# Mutating an antibody Fv against a viral tail fiber assembly protein

The surface that the antibody covered on this viral tail fiber assembly protein was made largely of loops, flanked by strands and a stretch of helix. It offered many aromatic and aliphatic side chains, interspersed with polar groups available for hydrogen bonding.

Target sequence: MVVYNNWKWTNGEKVSGDNFIIEITREGVSWYDLMVELDKQSNRSVVCVSPEGDIAWMTKGSVSEKFAPSNGYSVIVVESTPFTEETWRDYKFDGEKFVEKPKAVAAVRTKEDIMADLLALQAELQKL

Starting Fv: VH: QVQLQESGPGLVKPSQTLSLTCSFSGFSKLGSYDRFGWIRQPSGKGLEWLAYIWLSDSTYYNPSLKSRLTISKDTSKNQVSLKITSVTAADTAVYFCARKRNPYIDYWGQGTLVTVSS VL: DIQMTQSTSSLSASVGDRVTITCRASQRIFEYLAWYQQKPGKAVKLLIYYPGLLASGVPSRFSGSGSGTDYTLTISSLQQEDFATYFCQQFLSYPITFGQGTKLEIK

In silico complex, binder last:
């Protein structure tokens, strides 16, 4: 497992007027150079996690055509994961390993959910 | 000195192919991961991404339009081109060339209006 | 696909006003969000990359915030040059999608 933590987004080379190329770097390494190197690798997964350990994206394939790590995020390169491209949302990173999230208790409906249902019912009644 | 300049036909008849060209200059460090592409805006409507092409020749298309789109590049001329086949009035829009190096669009052209009319 | 919604299509405001423009994603986008400014006859300008970071040369009166699905662009003291259309964009997944835009008009 290789962890590339704490990516930073900064303004880089000026392109025109007040417009700048956005640099994505970590400890002097450009994301754009790392992603090309990761594309040459096989039999690995690349997983991007928030500072809290939430998985934002993963890929077993090409990295350069997907996404960059967001500001403050980490990129984790591993040979295997306990999840697939279909199940990774059930997992998080605890700082050392990927662990299954606690199973959701039956969801309590939010105020917004209840209000949306109420407004929908009111609209249906008006059609009568 | 960075420039993206769109060039297009202005007017295209229905069922024909719309061809657009973007000339780019002044980018100092272009690599294989740099992307150029096309975004359009119909009058009074939102923005719609169409396609990107990487300088590495990889392409990616908006799935809703994929069957009608072809994006290509000519690096010797610093040009990116888009073709849209079988156009209709729904393809009337301002077409923007765009550069994407980071996850979002960091430079836009000024746009070129294309009208599809009989 | 991830839908981006700007519930307000236009706002009227005066120079000096504080203005807030909102953007909602159809699912969590992990702060993979940008804000753009569009003026007639000019190239579209990137304002904010990631909800809280200003692009270089953008005046400090612009600020962004948000997380999860809800994001805002704020102009603390509106200037004459700020009358424009503002778009949010998600870049978590393809297809890349934009909000419908919020036109900021002089009152």
């Amino acid at each position: 497992m290789v962890v590339y933590n704490n990516w930073k987004w900064t303004n880089g080379e000026k392109v025109s007027g007040d417009n700048f190329i956005i640099e994505i770097t970590r400890e002097g390494v450009s994301w754009y150079d790392l992603m090309v190197e990761l594309d040459k690798q096989s039999n690995r997964s690349v997983v991007c996690v928030s500072p809290e350990g939430d998985i934002a994206w993963m890929t077993k394939g090409s990295v350069s055509e997907k996404f960059a790590p967001s500001n403050g995020y980490s990129v984790i390169v591993v040979e295997s994961t306990p999840f697939t491209e279909e199940t990774w949302r059930d997992y998080k990173f605890d700082g050392e390993k990927f662990v299954e999230k606690p199973k959701a208790v039956a969801a309590v409906r939010t105020k917004e959910d209840i209000m949306a249902d109420l407004l929908a019912l009111q609209a249906e009644l008006q059609k009568l | 000195q960075v420039q993206l300049q769109e060039s297009g036909p202005g007017l295209v008849k229905p069922s024909q192919t719309l061809s657009l060209t973007c000339s780019f200059s002044g980018f100092s460090k272009l690599g294989s991961y740099d992307r150029f592409g096309w975004i359009r805006q119909p009058s009074g409507k939102g923005l719609e991404w169409l396609a990107y092409i990487w300088l590495s020749d990889s392409t990616y298309y908006n799935p809703s339009l994929k069957s009608r789109l072809t994006i290509s590049k000519d690096t010797s001329k610093n040009q990116v081109s888009l073709k849209i086949t079988s156009v209709t009035a729904a393809d009337t829009a301002v077409y923007f060339c765009a550069r994407k190096r980071n996850p979002y669009i960091d430079y836009w052209g000024q746009g070129t209006l294309v009208t599809v009319s009989s | 696909d991830i839908q981006m919604t700007q519930s307000t299509s236009s706002l009227s405001a005066s120079v000096g006003d504080r203005v807030t423009i909102t953007c909602r994603a159809s699912q969590r986008i992990f702060e993979y969000l940008a804000w753009y400014q569009q003026k007639p006859g000019k190239a579209v300008k990137l304002l904010i990359y990631y909800p809280g970071l200003l692009a270089s040369g953008v005046p400090s009166r612009f600020s962004g915030s948000g997380s999860g699905t809800d994001y805002t662009l704020t102009i603390s003291s509106l200037q004459q040059e700020d009358f424009a259309t503002y778009f949010c964009q998600q870049f978590l997944s393809y297809p890349i999608t934009f909000g419908q835009g919020t036109k900021l008009e002089i009152k």

Nothing was measured at the bench, and all structures and effects on binding were computed. Binder residues carry the label VH or VL and are numbered sequentially along each chain, not by an antibody scheme.

## VL E31R

VL Glu31, in CDR-L1, only grazed target Ser70. When its replacement by arginine was evaluated, the mutation was predicted to hurt binding severely. The mutant could not be placed reliably on the target, so its contacts were unknown. Reversing the charge may have unsettled the loop. The starting design remained the running best.

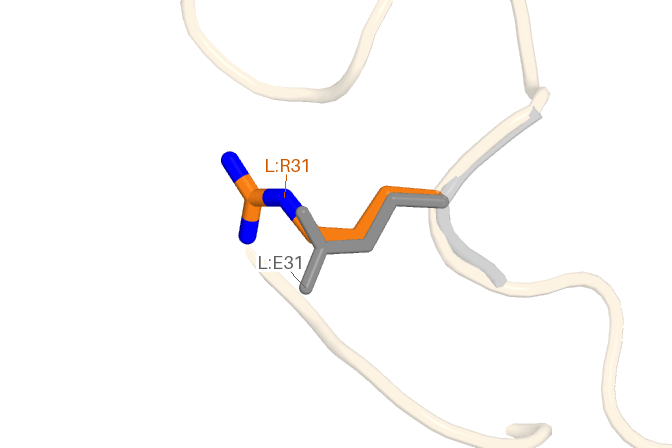
VL E31R is overlaid on the earlier pose, with the old side chain gray and the new one orange; target residues, blue in other close-ups, are too distant to appear. Dashes in these pictures mark polar contacts in a single prediction; the text goes by what most predictions agree on, which may be fewer bonds.

## VH R35A

VH Arg35, in CDR-H1, had no persistent contact with the target. The predicted change in binding with alanine was a large increase, and this mutant became the running best.

Alanine made no lasting contact either, but VH Tyr33 gained packing against target Val36, while VL Tyr50 lost a hydrogen bond to the backbone of target Asn71. The benefit was probably indirect: removing a long, charged side chain may have let neighboring loops settle more favorably.

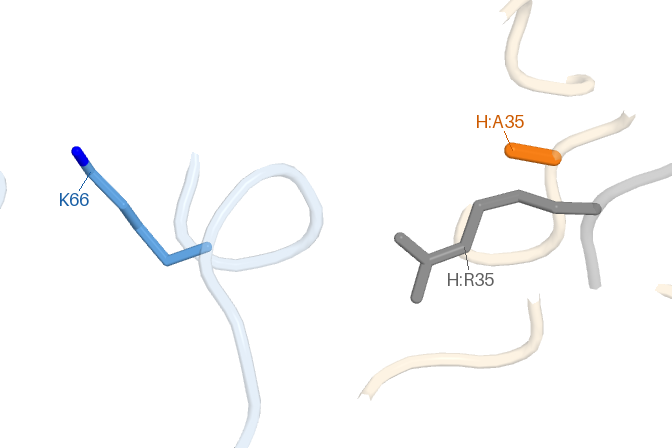
VH R35A is shown with target Lys66.

## VL S93T

VL Ser93, in CDR-L3, brushed target Phe67. The threonine mutant was expected to show far weaker binding than the running best and was dropped.

Threonine had no stable target contact. A few interactions formed elsewhere, but VH Tyr33, VH Pro103 and VH Tyr107 lost their packing against target Val36, Trp9 and Asn19, respectively. Branching close to the backbone may have distorted the loop and shifted the wider interface.

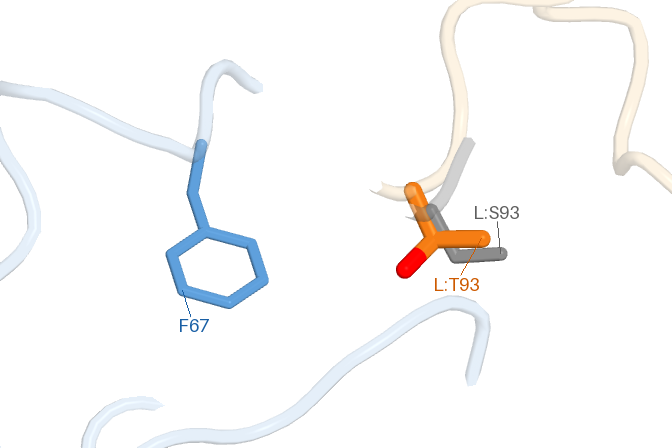
VL S93T is shown with target Phe67.

## VL L92D

VL Leu92, also in CDR-L3, rested against target Ala56. Had aspartate been adopted, the target would have been held far more weakly, according to the prediction. Aspartate gave up that contact and only skimmed target Phe67. A carboxylate is costly to take out of water, and these nonpolar neighbors probably offered no compensation. Leucine stayed.

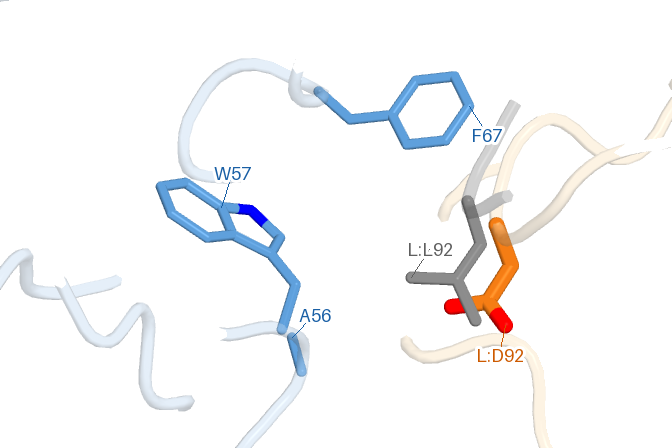
VL L92D is shown with target Ala56, Trp57 and Phe67.

## VL F30D

VL Phe30, in CDR-L1, lay against target Asp54, Ile55, Ala56 and Tyr73, and its backbone hydrogen-bonded to that tyrosine. Next to the running best, the aspartate mutant was predicted to bind far worse, and it was set aside. No trustworthy model of the complex emerged. Losing the ring probably removed important packing, and a negative charge near target Asp54 may have added repulsion.

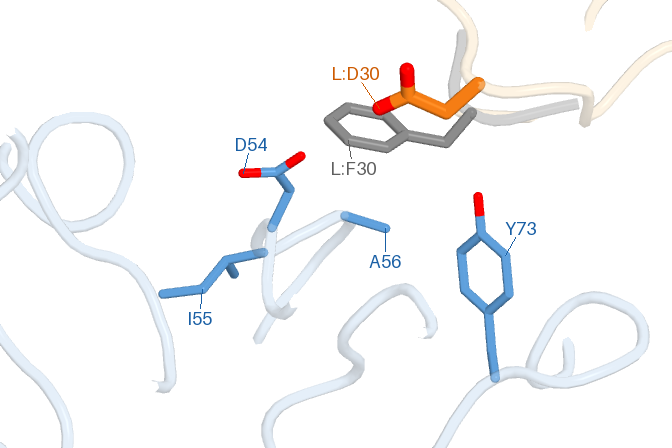
VL F30D is overlaid on the earlier pose beside target Asp54, Ile55, Ala56 and Tyr73.

## VH Y107D

VH Tyr107, in CDR-H3, packed against target Asn19. On evaluation, aspartate here greatly harmed predicted binding, so tyrosine was kept. The shorter side chain scarcely reached target Asn19, and VL Tyr94 lost its contact with target Phe67. The ring may have both bridged the gap to the target and supported the shape of CDR-H3.

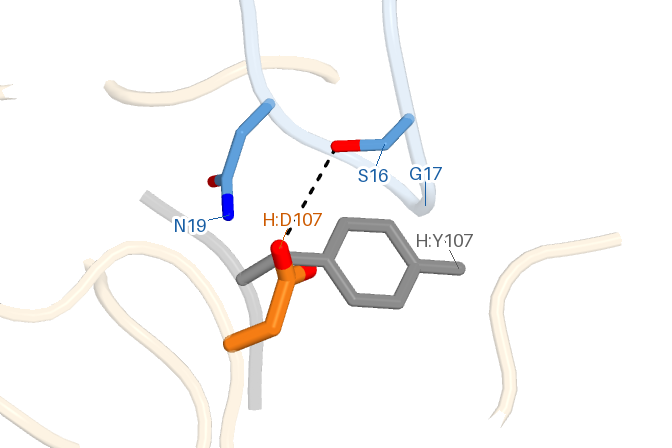
VH Y107D is shown with target Ser16, Gly17 and Asn19.

## VL Y94L

VL Tyr94, in CDR-L3, leaned on target Phe67. The computed change with leucine was a decrease in binding, and the mutation was not retained. Leucine made no sustained contact, and VL Tyr32, VL Phe91 and VL Ile96 also parted from target Phe67. The tyrosine seemed to organize a cluster around that ring, which the smaller leucine could not maintain.

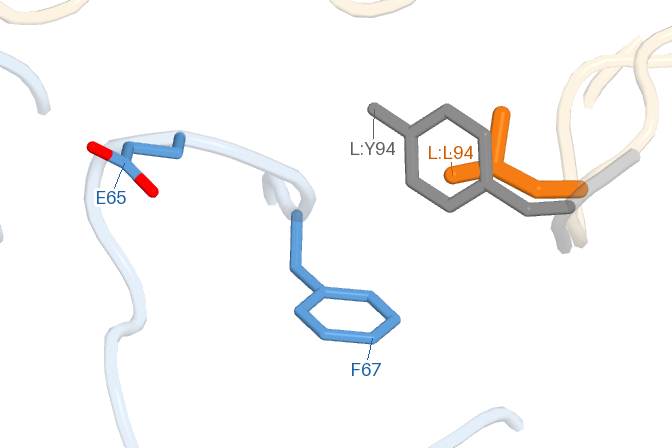
VL Y94L is shown with target Glu65 and Phe67.

## VL A55H

VL Ala55, in CDR-L2, made marginal contact with target Asn11. The histidine mutant was expected to bind more weakly than the running best and was discarded. Histidine only brushed target Asn19 and Phe20, while VH Pro103 came away from target Trp9. The rigid ring may have been too bulky to fit comfortably.

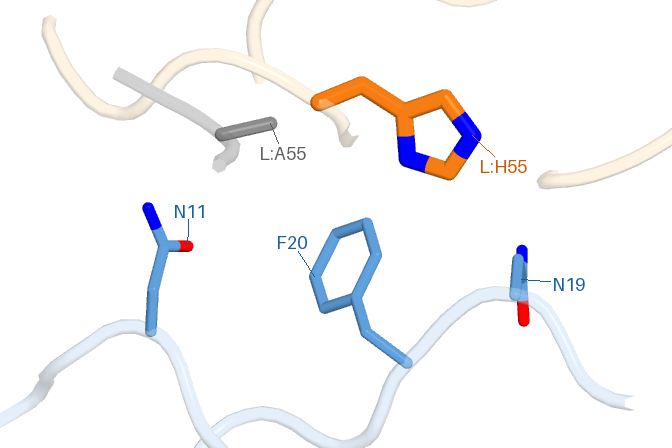
VL A55H is shown with target Asn11, Asn19 and Phe20.

## VL A55T

The same VL Ala55, just within reach of target Asn11, was next changed to threonine. If adopted, this mutation was predicted to leave the target held about equally tightly. Threonine packed against target Ile21, but VL Ser56 lost contact with target Phe20. A modest increase in size seemed tolerable, with gain and loss perhaps canceling. Alanine was retained.

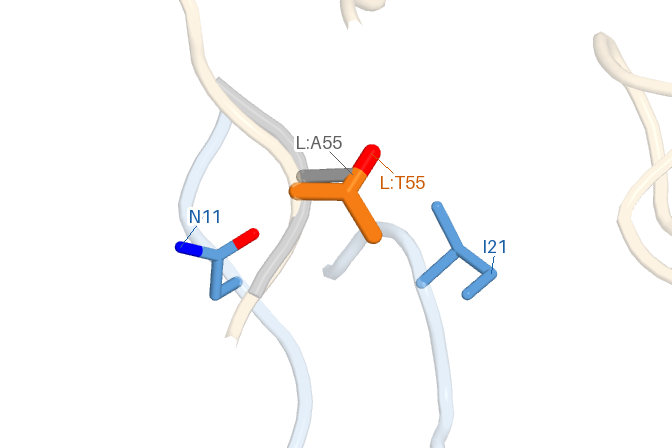
VL A55T is shown with target Asn11 and Ile21.

## VL S56N

VL Ser56, in CDR-L2, sat against target Phe20. Compared with the running best, the asparagine mutant was predicted to bind about equally well and was not carried forward.

Asparagine kept that contact, packed against target Asn11, and hydrogen-bonded to both target Asn11 and the backbone of target Gly12. However, VH Tyr107 separated from target Asn19, and VL Tyr32 from target Phe67. New hydrogen bonds often merely replace bonds to water, which may also have limited the gain.

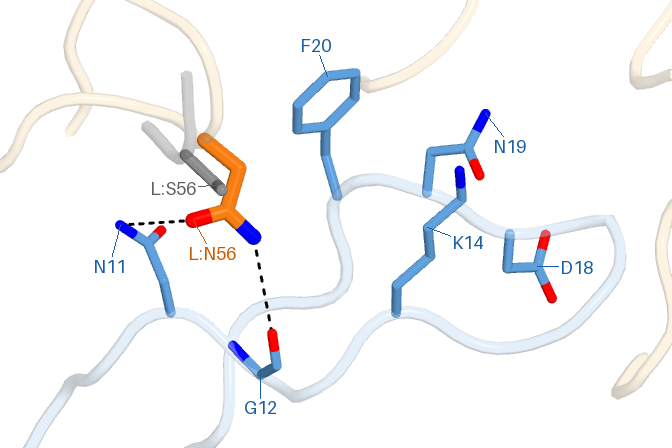
VL S56N is shown with nearby target residues, including Asn11, Gly12 and Phe20.

## VL F30M

VL Phe30, which covered target Asp54, Ile55, Ala56 and Tyr73, was changed to methionine. The evaluation predicted that this would hurt binding badly, and phenylalanine stayed.

Methionine kept the backbone hydrogen bond but packed only against target Asp54 and Ala56. VL Arg28 lost its salt bridge to target Asp54, and VL Glu31 its hydrogen bond to target Tyr73. Hydrophobicity alone appeared insufficient: the flat ring probably helped position its neighbors too.

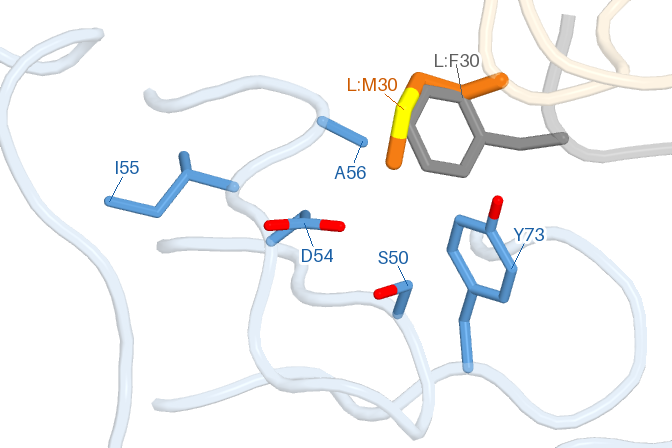
VL F30M is shown with target Ser50, Asp54, Ile55, Ala56 and Tyr73.

## VH Y104I

In the running best, VH Tyr104 of CDR-H3 touched target Ile22. The computed change with isoleucine was an increase in binding, making VH R35A + VH Y104I the new running best.

Isoleucine packed against both target Trp9 and Ile22. VH Ser28 gained a hydrogen bond to the backbone of target Ser16, and VH Ser56 and VH Tyr60 engaged target Glu65, although some VL packing against target Phe20 and Phe67 disappeared. A compact aliphatic side chain may have fitted this hydrophobic patch better and let VH settle closer.

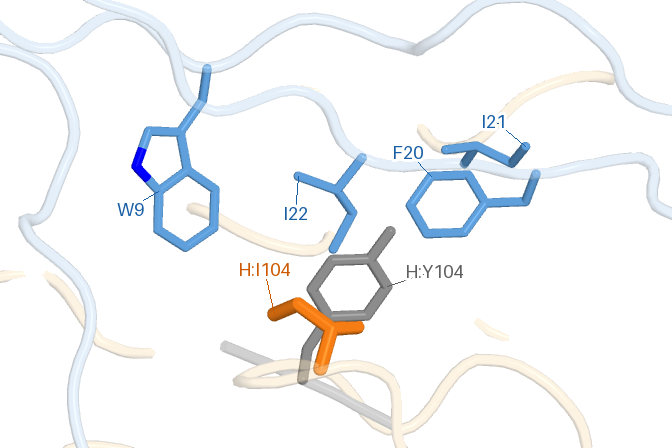
VH Y104I is shown with target Trp9, Phe20, Ile21 and Ile22.

## VH L30T

VH Leu30, in CDR-H1, made no consistent target contact. The threonine mutant was expected to bind on par with the running best and was not kept. Threonine likewise found no partner, which suggested a tolerant position. VH Ile104 lost contact with target Ile22, and VL Ala55 with target Phe20; the contacts did not explain why this cost so little.

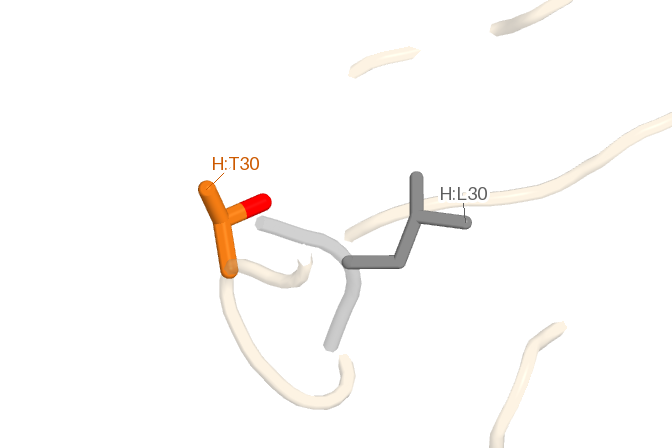
VH L30T is shown with no target residue near enough to draw.

## VH N102F

VH Asn102, in CDR-H3, touched target Ser64 and hydrogen-bonded to the backbones of target Ser64 and Phe67, while its own backbone bonded to target Tyr32. Had phenylalanine been adopted, the predicted hold on the target would have been about as tight.

The bond to target Tyr32 survived, and the ring lay against target Met35, Glu65, Lys66, Phe67 and Ala68. Among other shifts, VH Pro103 left target Ala68 and VH Ile104 left target Ile22. Broader packing apparently balanced the lost interactions. Asparagine remained.

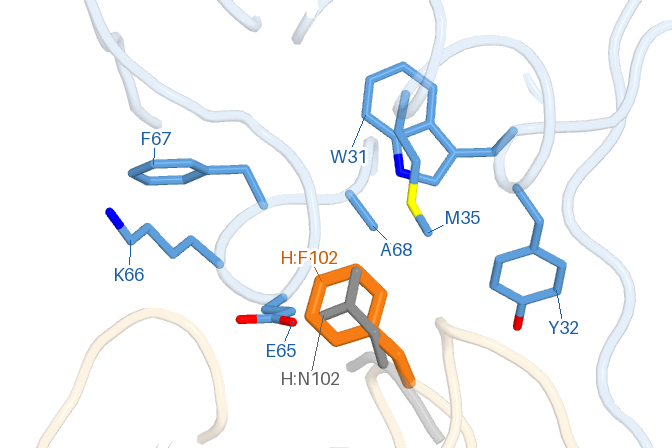
VH N102F is shown with surrounding target residues, including Tyr32, Met35, Phe67 and Ala68.

## VL F30N

VL Phe30 now packed against target Ile55, Ala56 and Tyr73, with its backbone hydrogen-bonded to target Ser70. Beside the running best, the asparagine mutant was predicted to bind worse and was rejected.

Asparagine packed only against target Ala56, and its backbone bonded to target Tyr73. The salt bridge between VL Arg28 and target Asp54 vanished, as it had with methionine. Loss of the aromatic surface was again the likely cause.

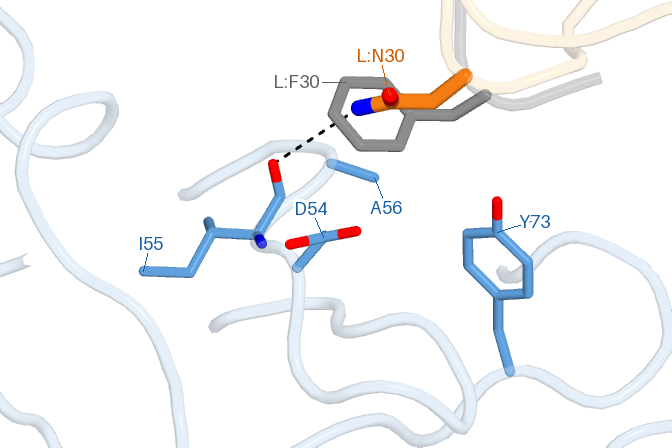
VL F30N is shown with target Asp54, Ile55, Ala56 and Tyr73.

## VH R35A + VH Y104I

The overall best design carried these two mutations. It was predicted to bind far better than the start, and its interface was modelled with confidence.

Final Fv: VH: QVQLQESGPGLVKPSQTLSLTCSFSGFSKLGSYDAFGWIRQPSGKGLEWLAYIWLSDSTYYNPSLKSRLTISKDTSKNQVSLKITSVTAADTAVYFCARKRNPIIDYWGQGTLVTVSS VL: DIQMTQSTSSLSASVGDRVTITCRASQRIFEYLAWYQQKPGKAVKLLIYYPGLLASGVPSRFSGSGSGTDYTLTISSLQQEDFATYFCQQFLSYPITFGQGTKLEIK

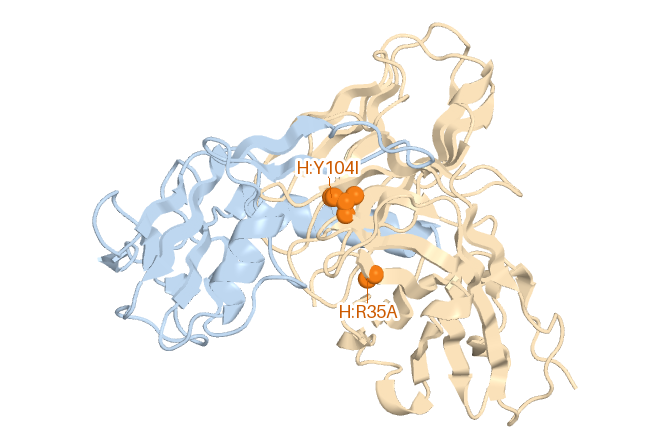
The whole final complex is shown with the target pale blue, the binder pale orange, and the side chains from VH R35A + VH Y104I as orange spheres.

## What the target wanted from a binder

On VL, the predictions favored an aromatic ring at position 30 over target Ile55, Ala56 and Tyr73, leucine at 92, serine at 93, tyrosine at 94 and a small residue at 55. On VH, they favored alanine over arginine at 35, a compact hydrophobic residue at 104 against target Trp9 and Ile22, and tyrosine at 107 beside target Asn19 and Phe20. VH positions 30 and 102 and VL position 56 each tolerated the one alternative tried.

Several residues that were never mutated also supported the final modelled interface. VL Arg28 and VH Arg99 formed salt bridges with target Asp54 and Asp18, respectively. VL Tyr32, VL Tyr49 and VH Tyr33 supplied aromatic packing, and CDR-H2 hydroxyl groups bonded to target Glu65.

The predictions argued against aspartate in place of large packing residues, arginine at VL 31, threonine at VL 93, histidine at VL 55, and nonaromatic substitutes at VL 30 or 94. They appeared to reward side-chain fit more than added contacts alone.